Antibody mutations against a Flavobacterium sorting-domain protein

A binder at this site has to cover nonpolar side chains on a set of strands while satisfying the polar groups among them and the exposed backbone of a neighboring loop. The target is a secretion system C-terminal sorting domain-containing protein from Flavobacterium sp., possibly one domain of it, and the binder is an antibody Fv. All structures and outcomes here come from computation, not measurement.

Target: MDGISYYPNPVKEELHLTWNLVANKLVKSIYLHDLNGRVLKTYSNLEHTSSYKISFFDYPQGTYLVVVQYNTNEQKTIKIVKK

Starting design: VH: QVQLQQPGAELVRPGASVKLSCKASGYTFDDTIINWFKQRPDQGLEWIGRIIVIFDIVHYNQKFKDKAILTVDRSSSTAYMQLSSLTSEDSAVYYCTRTPIGGPNALKYEYWGQGTSVTVSS VL: DVVMTQTPLSLPVSLGDQASISCRSSQTIDDSNGNTYLHWYLQKPGQSPKLLIYKVSNRASGVPDRFSGSGSGTDFTLKISRVEAEDLGVYFCSQSFTSVFTFGGGTKLEIK

Modelled complex:
């Protein structure tokens, strides 16, 4: 139910996220944030997906927050370290 | 309803420390960021710092790095700010605020405590 | 730190007047995605600040449409089309683009 798998962490190039499709709780959007709360990138229209790849190639080393928003308006936050 | 409860006033002596509380209700505390602000009479608001509750990640305004310590107690849904080595310059109203960690409402500071008035007097 | 300069410091008005408050930032506060992190708050006497406008021009929930925000680059404006008694207080602009959040010095809107 909160089963978002992600790897690798730390990430060098690509972060892979996977989850189960559950009819009443779908991933709607993913937001990439810095630690100041700014949105670096938004990934939308994910309701029919069970995975997504996020490129970290162009981001500096540091800590980032990946916020997964469900269609229920619930959110789950993942801490990602870029190396 | 999201609410942030702060004590109304604290009277403290110079050189002492005080620990200000900010008790949250009405929302999941872990999925929030708590910011702290200082407001002196005739002066504007100053940002002291923030704590990302679930990861215990603290980011300070450099001006307050040696003055303030931000902590949380997740079991009581309470954020704390400890101010040390108090002087008259620390007499102010201190606010806590709550925002979501991210998403479309990030950095939208709608939820403020009522503030704690700290008076430092000899 | 980004310096936020508000003018005027005091703005005396009669009820029903238009009011205009300026805020200038010492650098741009835009990200590469087109977001501008400029916000406006109203603080009434004895109360905590209340968010009015976020990201330049978006009204917060429950804020009347007589409040409007505009601007770009480093120059921003809050306008009140017809001032009401409930609008009196101190207005602050702020930026949240940089790691250190900063505020303008405030503008007191008061009866002339």
């Amino acid at each position: 139910m909160d089963g978002i798998s992600y790897y690798p962490n730390p990430v060098k190039e690509e972060l892979h996220l996977t989850w189960n499709l559950v009819a009443n709780k779908l991933v709607k959007s993913i937001y990439l944030h810095d630690l100041n709360g700014r949105v670096l990138k938004t990934y939308s229209n994910l309701e029919h997906t069970s995975s997504y790849k996020i490129s970290f190639f162009d981001y500096p080393q540091g800590t980032y927050l990946v916020v997964v928003q469900y269609n229920t308006n619930e959110q789950k936050t993942i801490k990602i370290v870029k190396k | 309803q999201v609410q942030l409860q702060q004590p109304g006033a604290e009277l403290v002596r110079p050189g002492a420390s005080v620990k200000l509380s900010c008790k949250a209700s009405g929302y999941t505390f872990d999925d929030t960021i708590i910011n702290w602000f200082k407001q002196r009479p005739d002066q504007g608001l100053e940002w002291i710092g923030r704590i990302i509750v679930i990861f215990d990640i603290v980011h300070y305004n450099q001006k307050f790095k040696d003055k303030a310590i931000l902590t949380v107690d997740r079991s009581s849904s309470t954020a704390y700010m400890q101010l040390s080595s108090l002087t008259s310059e620390d007499s102010a109203v201190y606010y806590c605020t709550r925002t979501p960690i991210g998403g479309p409402n990030a950095l939208k500071y709608e939820y403020w405590g009522q503030g704690t008035s700290v008076t430092v007097s000899s | 730190d980004v310096v936020m300069t508000q003018t005027p410091l005091s703005l005396p008005v009669s009820l029903g007047d238009q009011a205009s408050i300026s805020c200038r930032s010492s650098q741009t506060i835009d990200d590469s995605n087109g977001n501008t992190y400029l916000h406006w708050y109203l603080q009434k006497p004895g109360q905590s600040p209340k968010l009015l406008i976020y990201k330049v021009s978006n009204r917060a929930s429950g804020v009347p449409d007589r409040f409007s925000g505009s601007g770009s680059g480093t120059d921003f404006t809050l306008k009140i089309s017809r001032v009401e008694a409930e609008d009196l207080g101190v207005y602050f602009c702020s930026q949240s683009f940089t790691s250190v959040f900063t505020f303008g010095g405030g503008t007191k809107l008061e009866i002339k």

Numbering is sequential along each chain; binder residues carry VH or VL, and unprefixed residues are the target's. Initially, VH Phe55 covers Leu65, Thr77, Ile78 and Lys79 on the strands, with CDR-H3 alongside. In the target's loop, VH Arg50 engages Asn36, while VL Tyr37 and VL Phe97 meet Arg38. Each candidate is built from and compared with the baseline, the best design so far.

The first candidate combines VH Asp31→Gln, VH Ile52→Ser and VL Asn33→Arg, and ties the baseline in silico. In CDR-H1, VH Gln31 gains hydrogen bonds to Gln75 and Thr77, while VH Ser52 only grazes Leu65. VL Arg33 gives up bonds to the Val39 and Leu40 backbone and rests on Tyr59, near the like charge of Lys41. Gains and losses may cancel, and nothing is kept.

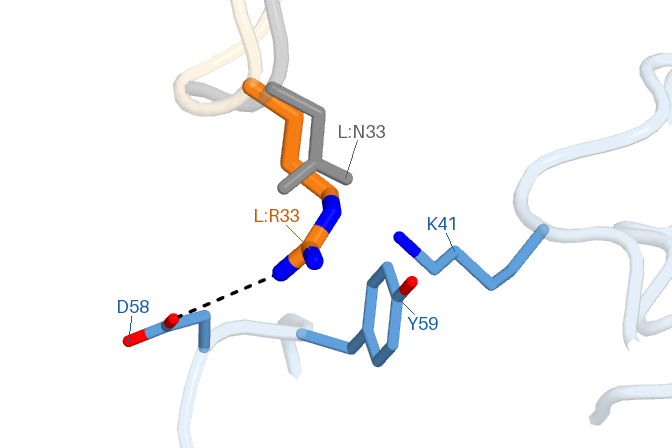
VL Asn33→Arg near Lys41, Asp58 and Tyr59, with the old binder overlaid on the new pose (old side chain gray, new orange, target residues blue). These views use one predicted model apiece and draw its polar contacts as dashes; only those that persist from model to model count as bonds in the text.

With VH Ile57→Pro and VH Gly102→Leu, the design underperforms badly in silico. Previously, VH Ile57 lay against Leu35 and the VH Gly102 backbone bonded to Gln75. The candidate cannot be placed reliably, so strain from proline or crowding from leucine remains conjecture.

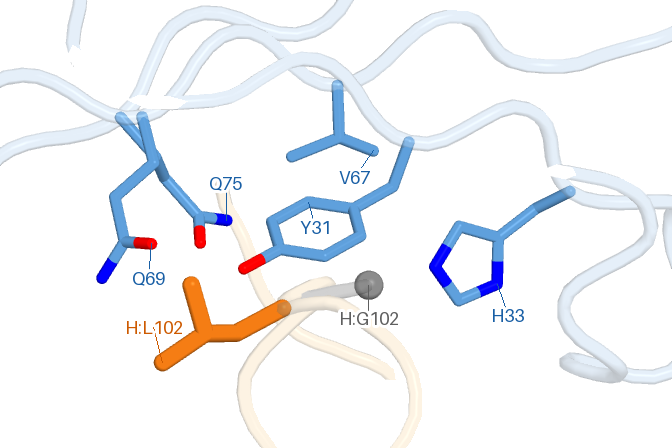
VH Gly102→Leu among Tyr31, His33, Val67, Gln69 and Gln75.

Pairing VH Phe55→Leu with VH Pro104→Ser also underperforms by a wide margin. The mutations remove the aromatic ring over the Leu65 patch and the proline against Tyr31. Leucine may cover that patch less well, but no dependable model shows which loss matters.

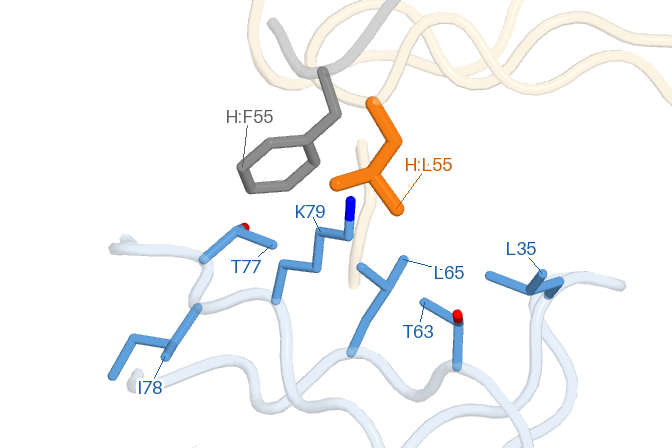
VH Phe55→Leu beside Leu65, Thr77, Ile78 and Lys79.

Together, VH Pro104→Tyr, VH Ala106→Glu and VL Phe97→Gln outperform the baseline in silico and are carried forward. In CDR-L3, VL Gln97 keeps the backbone bond to Arg38 and replaces ring packing with a side-chain hydrogen bond. VH Tyr104 leaves Tyr31 and VH Glu106 has no lasting contact, but VH Ile52, VH Ile54 and VH Ile101 gain packing against Leu35, Thr77 and His33, respectively. Some benefit may therefore be indirect.

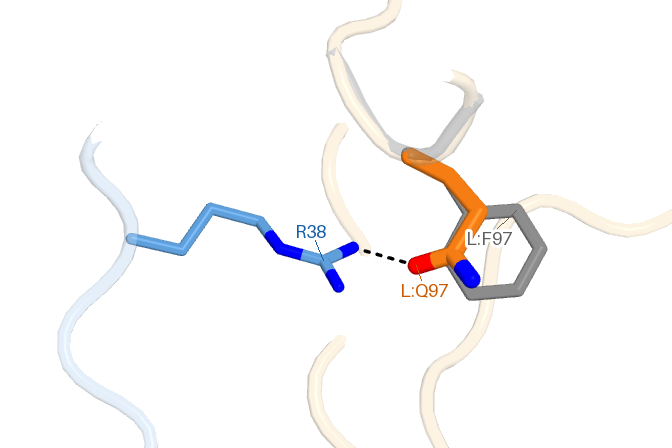
VL Phe97→Gln at Arg38, with the old binder overlaid on the new pose.

VH Phe55→Tyr with VH Tyr104→Val comes out level, leaving the baseline unchanged. VH Tyr55 adds hydrogen bonds to the Thr77 and Lys79 backbone but loses Leu65, perhaps an even trade of nonpolar for polar contact. VH Val104, like its predecessor, only skims the target.

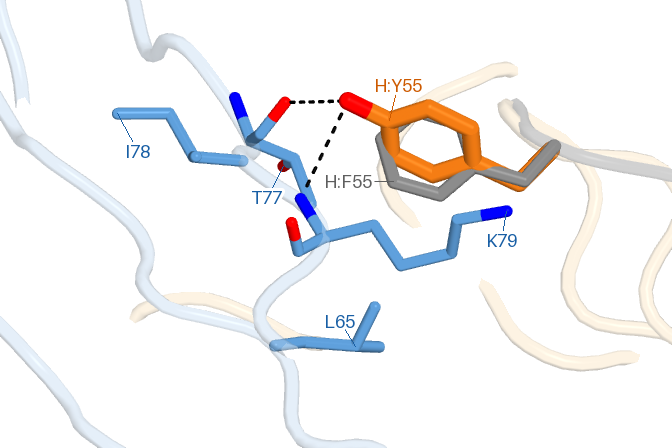
VH Phe55→Tyr with Leu65, Thr77, Ile78 and Lys79.

A candidate carrying VH Arg50→Lys, VH Ile57→Thr and VL Gln97→Met underperforms heavily. In CDR-H2, lysine bonds to the backbone of Asn36 where arginine reached its side chain, and threonine stays marginal near Leu35. Methionine retains only the backbone bond to Arg38. Arginine's broad guanidinium may suit Asn36 better, though its effect is not isolated.

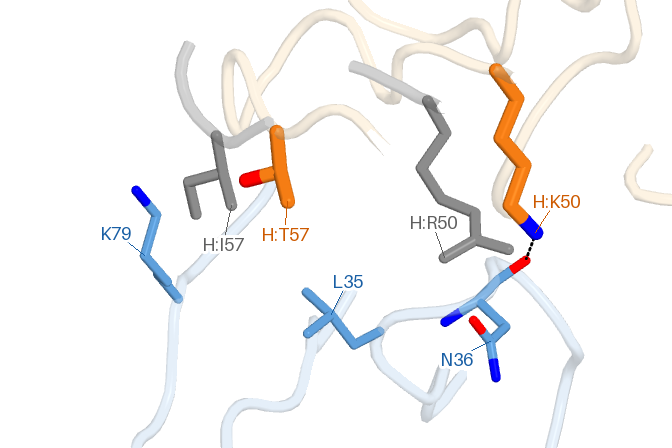
VH Arg50→Lys and VH Ile57→Thr near Leu35, Asn36 and Lys79.

Introducing VH Gly102→Ser and VL Gln97→Val makes the design underperform sharply in silico. In the baseline, the glycine backbone bonds to His33 and the glutamine to Arg38. No trustworthy complex emerges, so it is only a guess that even serine is too large for this part of CDR-H3.

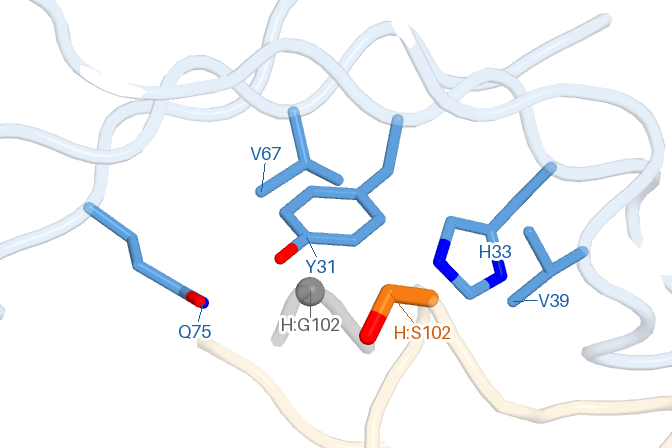
VH Gly102→Ser near Tyr31, His33, Val67 and Gln75, overlaid on the earlier design's pose.

VH His59→Arg plus VH Ile101→Leu outperforms the baseline and replaces it. VH Arg59 gives up the histidine's contact with Leu35. VH Leu101 keeps His33 and its backbone bond to Gln75, shifting from Val67 and Thr77 to Leu65. Further along CDR-H3, VH Asn105 now bonds to the Gly37 backbone and VH Leu107 meets Gly37 and Arg38, suggesting a better-seated loop.

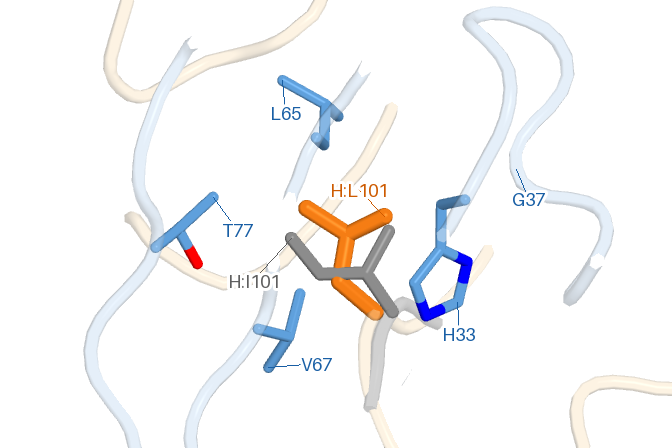
VH Ile101→Leu among His33, Leu65, Val67 and Thr77.

Combining VH Ile52→Leu and VH Tyr104→Asp makes little difference in silico, and neither is retained. VH Leu52 holds Leu65 but releases Leu35, while VH Asp31 gains a bond to Thr77. VH Asp104 merely brushes Val39 where tyrosine had no stable contact, consistent with a peripheral position.

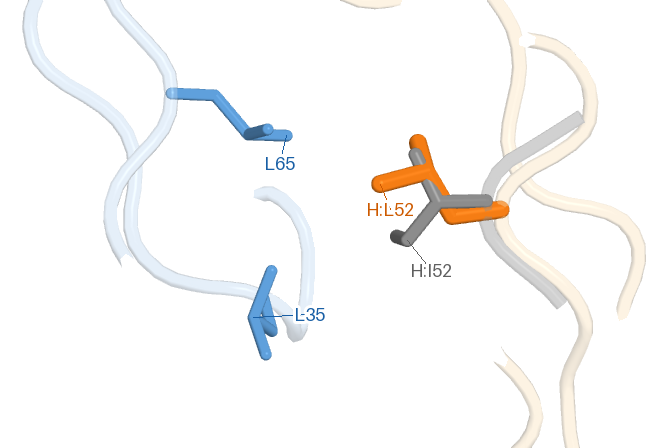
VH Ile52→Leu beside Leu35 and Leu65.

With VH Arg50→Tyr, VH Leu107→Val and VL Phe101→Trp, the candidate underperforms greatly. All three original residues touch Asn36, and the arginine hydrogen-bonds to it. Reshaping its surroundings with bulkier rings may spoil the fit, but the modelled placement is too uncertain to tell.

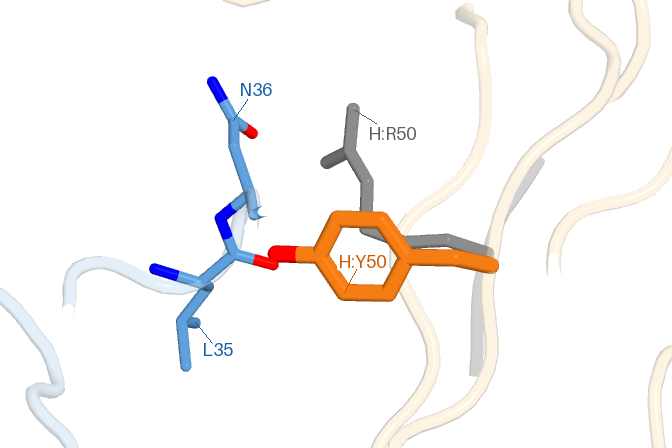
VH Arg50→Tyr near Leu35 and Asn36, overlaid on the earlier design's pose.

The set VH Leu107→Ala, VL Ser96→Gly and VL Ser99→Asp underperforms severely in silico. Alanine still reaches Arg38 but no longer Asn36 or Gly37, and VH Arg50 loses its hold on Asn36. VL Gly96 preserves the backbone bond to Arg38, and VL Asp99 remains at the fringe of Asn36. Uncovering that asparagine is a plausible cause.

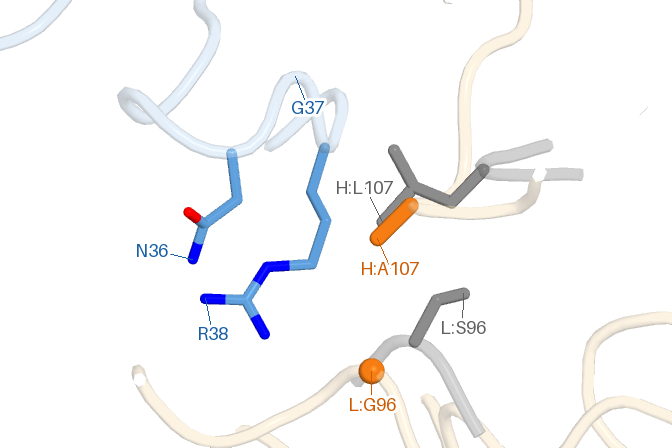
VH Leu107→Ala and VL Ser96→Gly around Asn36, Gly37 and Arg38.

VH Asp31→Asn and VL Phe101→Tyr together match the baseline, which stands. Asparagine turns a glancing contact with Gln75 into a hydrogen bond, and tyrosine exchanges packing against Asn36 for a bond to its backbone. Such bonds may only repay the cost of taking polar groups out of water.

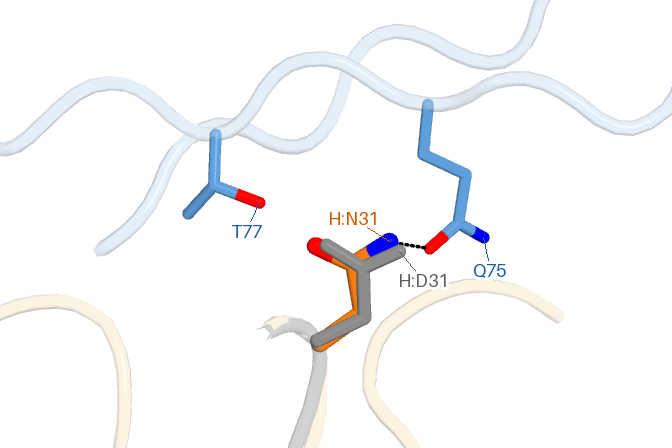
VH Asp31→Asn beside Gln75 and Thr77.

When VH Gly102→Leu accompanies VL Ser99→Asp, the design underperforms by a large margin. Leucine lies against Gln69 and Gln75, and the glycine's backbone bond to His33 is gone. VH Leu101 also leaves His33, and VL Gln97 loses its side-chain bond to Arg38. The added bulk probably displaces CDR-H3, although the aspartate, still scarcely touching Asn36, may contribute.

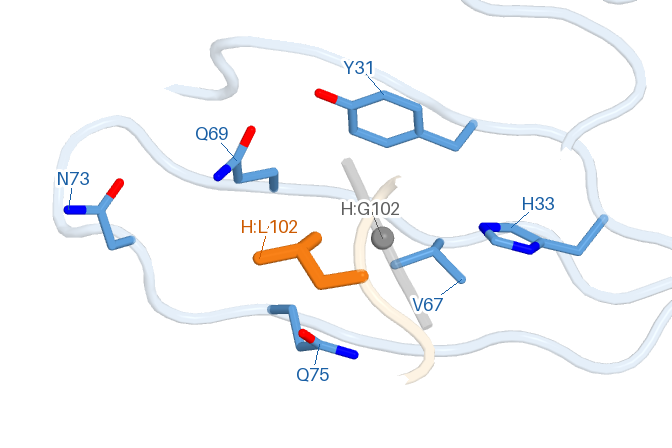
VH Gly102→Leu with His33, Val67, Gln69, Asn73 and Gln75.

VH Gly103→Leu with VL Gln97→Ser underperforms in silico. Like the glycine, leucine only brushes Tyr31, adding nonpolar surface for little apparent return. Serine keeps just the backbone bond to Arg38, and VL Phe101 comes away from Asn36. Either mutation could be responsible.

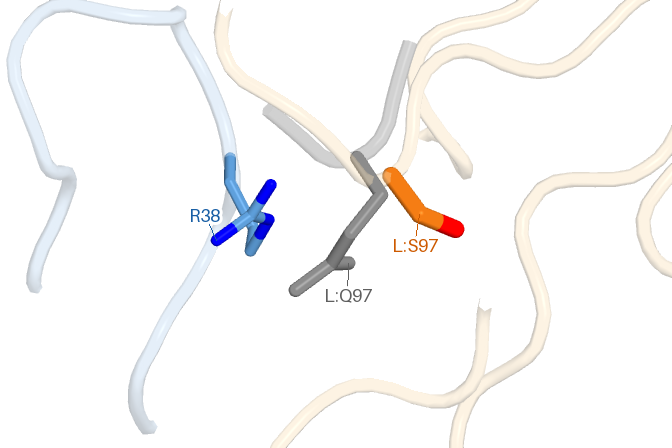
VL Gln97→Ser at Arg38.

VH Gly103→Arg with VL Gln97→Leu outperforms the baseline in silico, and both are kept. Where glycine made little contact, arginine extends along Gln69, hydrogen-bonds to Asn73 and bonds through its backbone to Gln75. VL Leu97 makes backbone bonds to Asn36 and Arg38, so glutamine's side-chain bond appears dispensable. VH Asn105 gains packing against His33 and Val39, while VH Leu107 leaves Gly37 and Arg38.

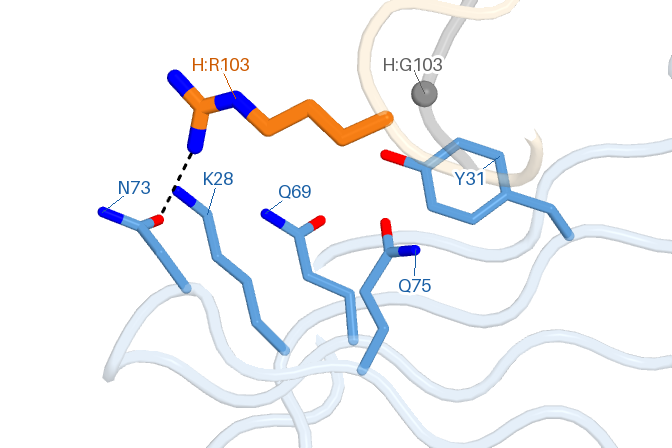
VH Gly103→Arg among Lys28, Tyr31, Gln69, Asn73 and Gln75.

This candidate is the best overall and far outperforms the start in silico, with a confidently predicted interface. It carries VH His59→Arg, VH Ile101→Leu, VH Gly103→Arg, VH Pro104→Tyr, VH Ala106→Glu and VL Phe97→Leu.

Final design: VH: QVQLQQPGAELVRPGASVKLSCKASGYTFDDTIINWFKQRPDQGLEWIGRIIVIFDIVRYNQKFKDKAILTVDRSSSTAYMQLSSLTSEDSAVYYCTRTPLGRYNELKYEYWGQGTSVTVSS VL: DVVMTQTPLSLPVSLGDQASISCRSSQTIDDSNGNTYLHWYLQKPGQSPKLLIYKVSNRASGVPDRFSGSGSGTDFTLKISRVEAEDLGVYFCSQSLTSVFTFGGGTKLEIK

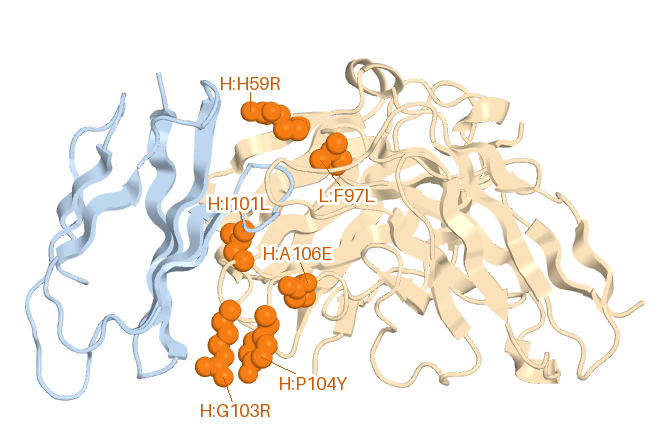
The final complex, target pale blue and binder pale orange, with side chains that differ from the start as orange spheres.

The predictions favor nonpolar cover over Leu35, Leu65 and Thr77 through Lys79: an aromatic ring at VH 55, supported by aliphatic side chains at VH 52, 54, 57 and 101. In CDR-H3 they favor glycine at VH 102 for its backbone bond to His33, a long polar side chain such as arginine at VH 103 to reach Asn73, and VH Asn105 against the Gly37 backbone. At the target's loop, they favor VH Arg50 and a ring at VL 101 around Asn36, with VL Tyr37 and the VL 97 backbone holding Arg38. VH 104 appears tolerant, and extra hydrogen bonds do not reliably help. Because mutations came in groups, the cautions are inferences: avoid adding a side chain at VH 102, replacing VH Arg50, removing the VH 55 ring, shortening VH Leu107 or placing aspartate at VL 99.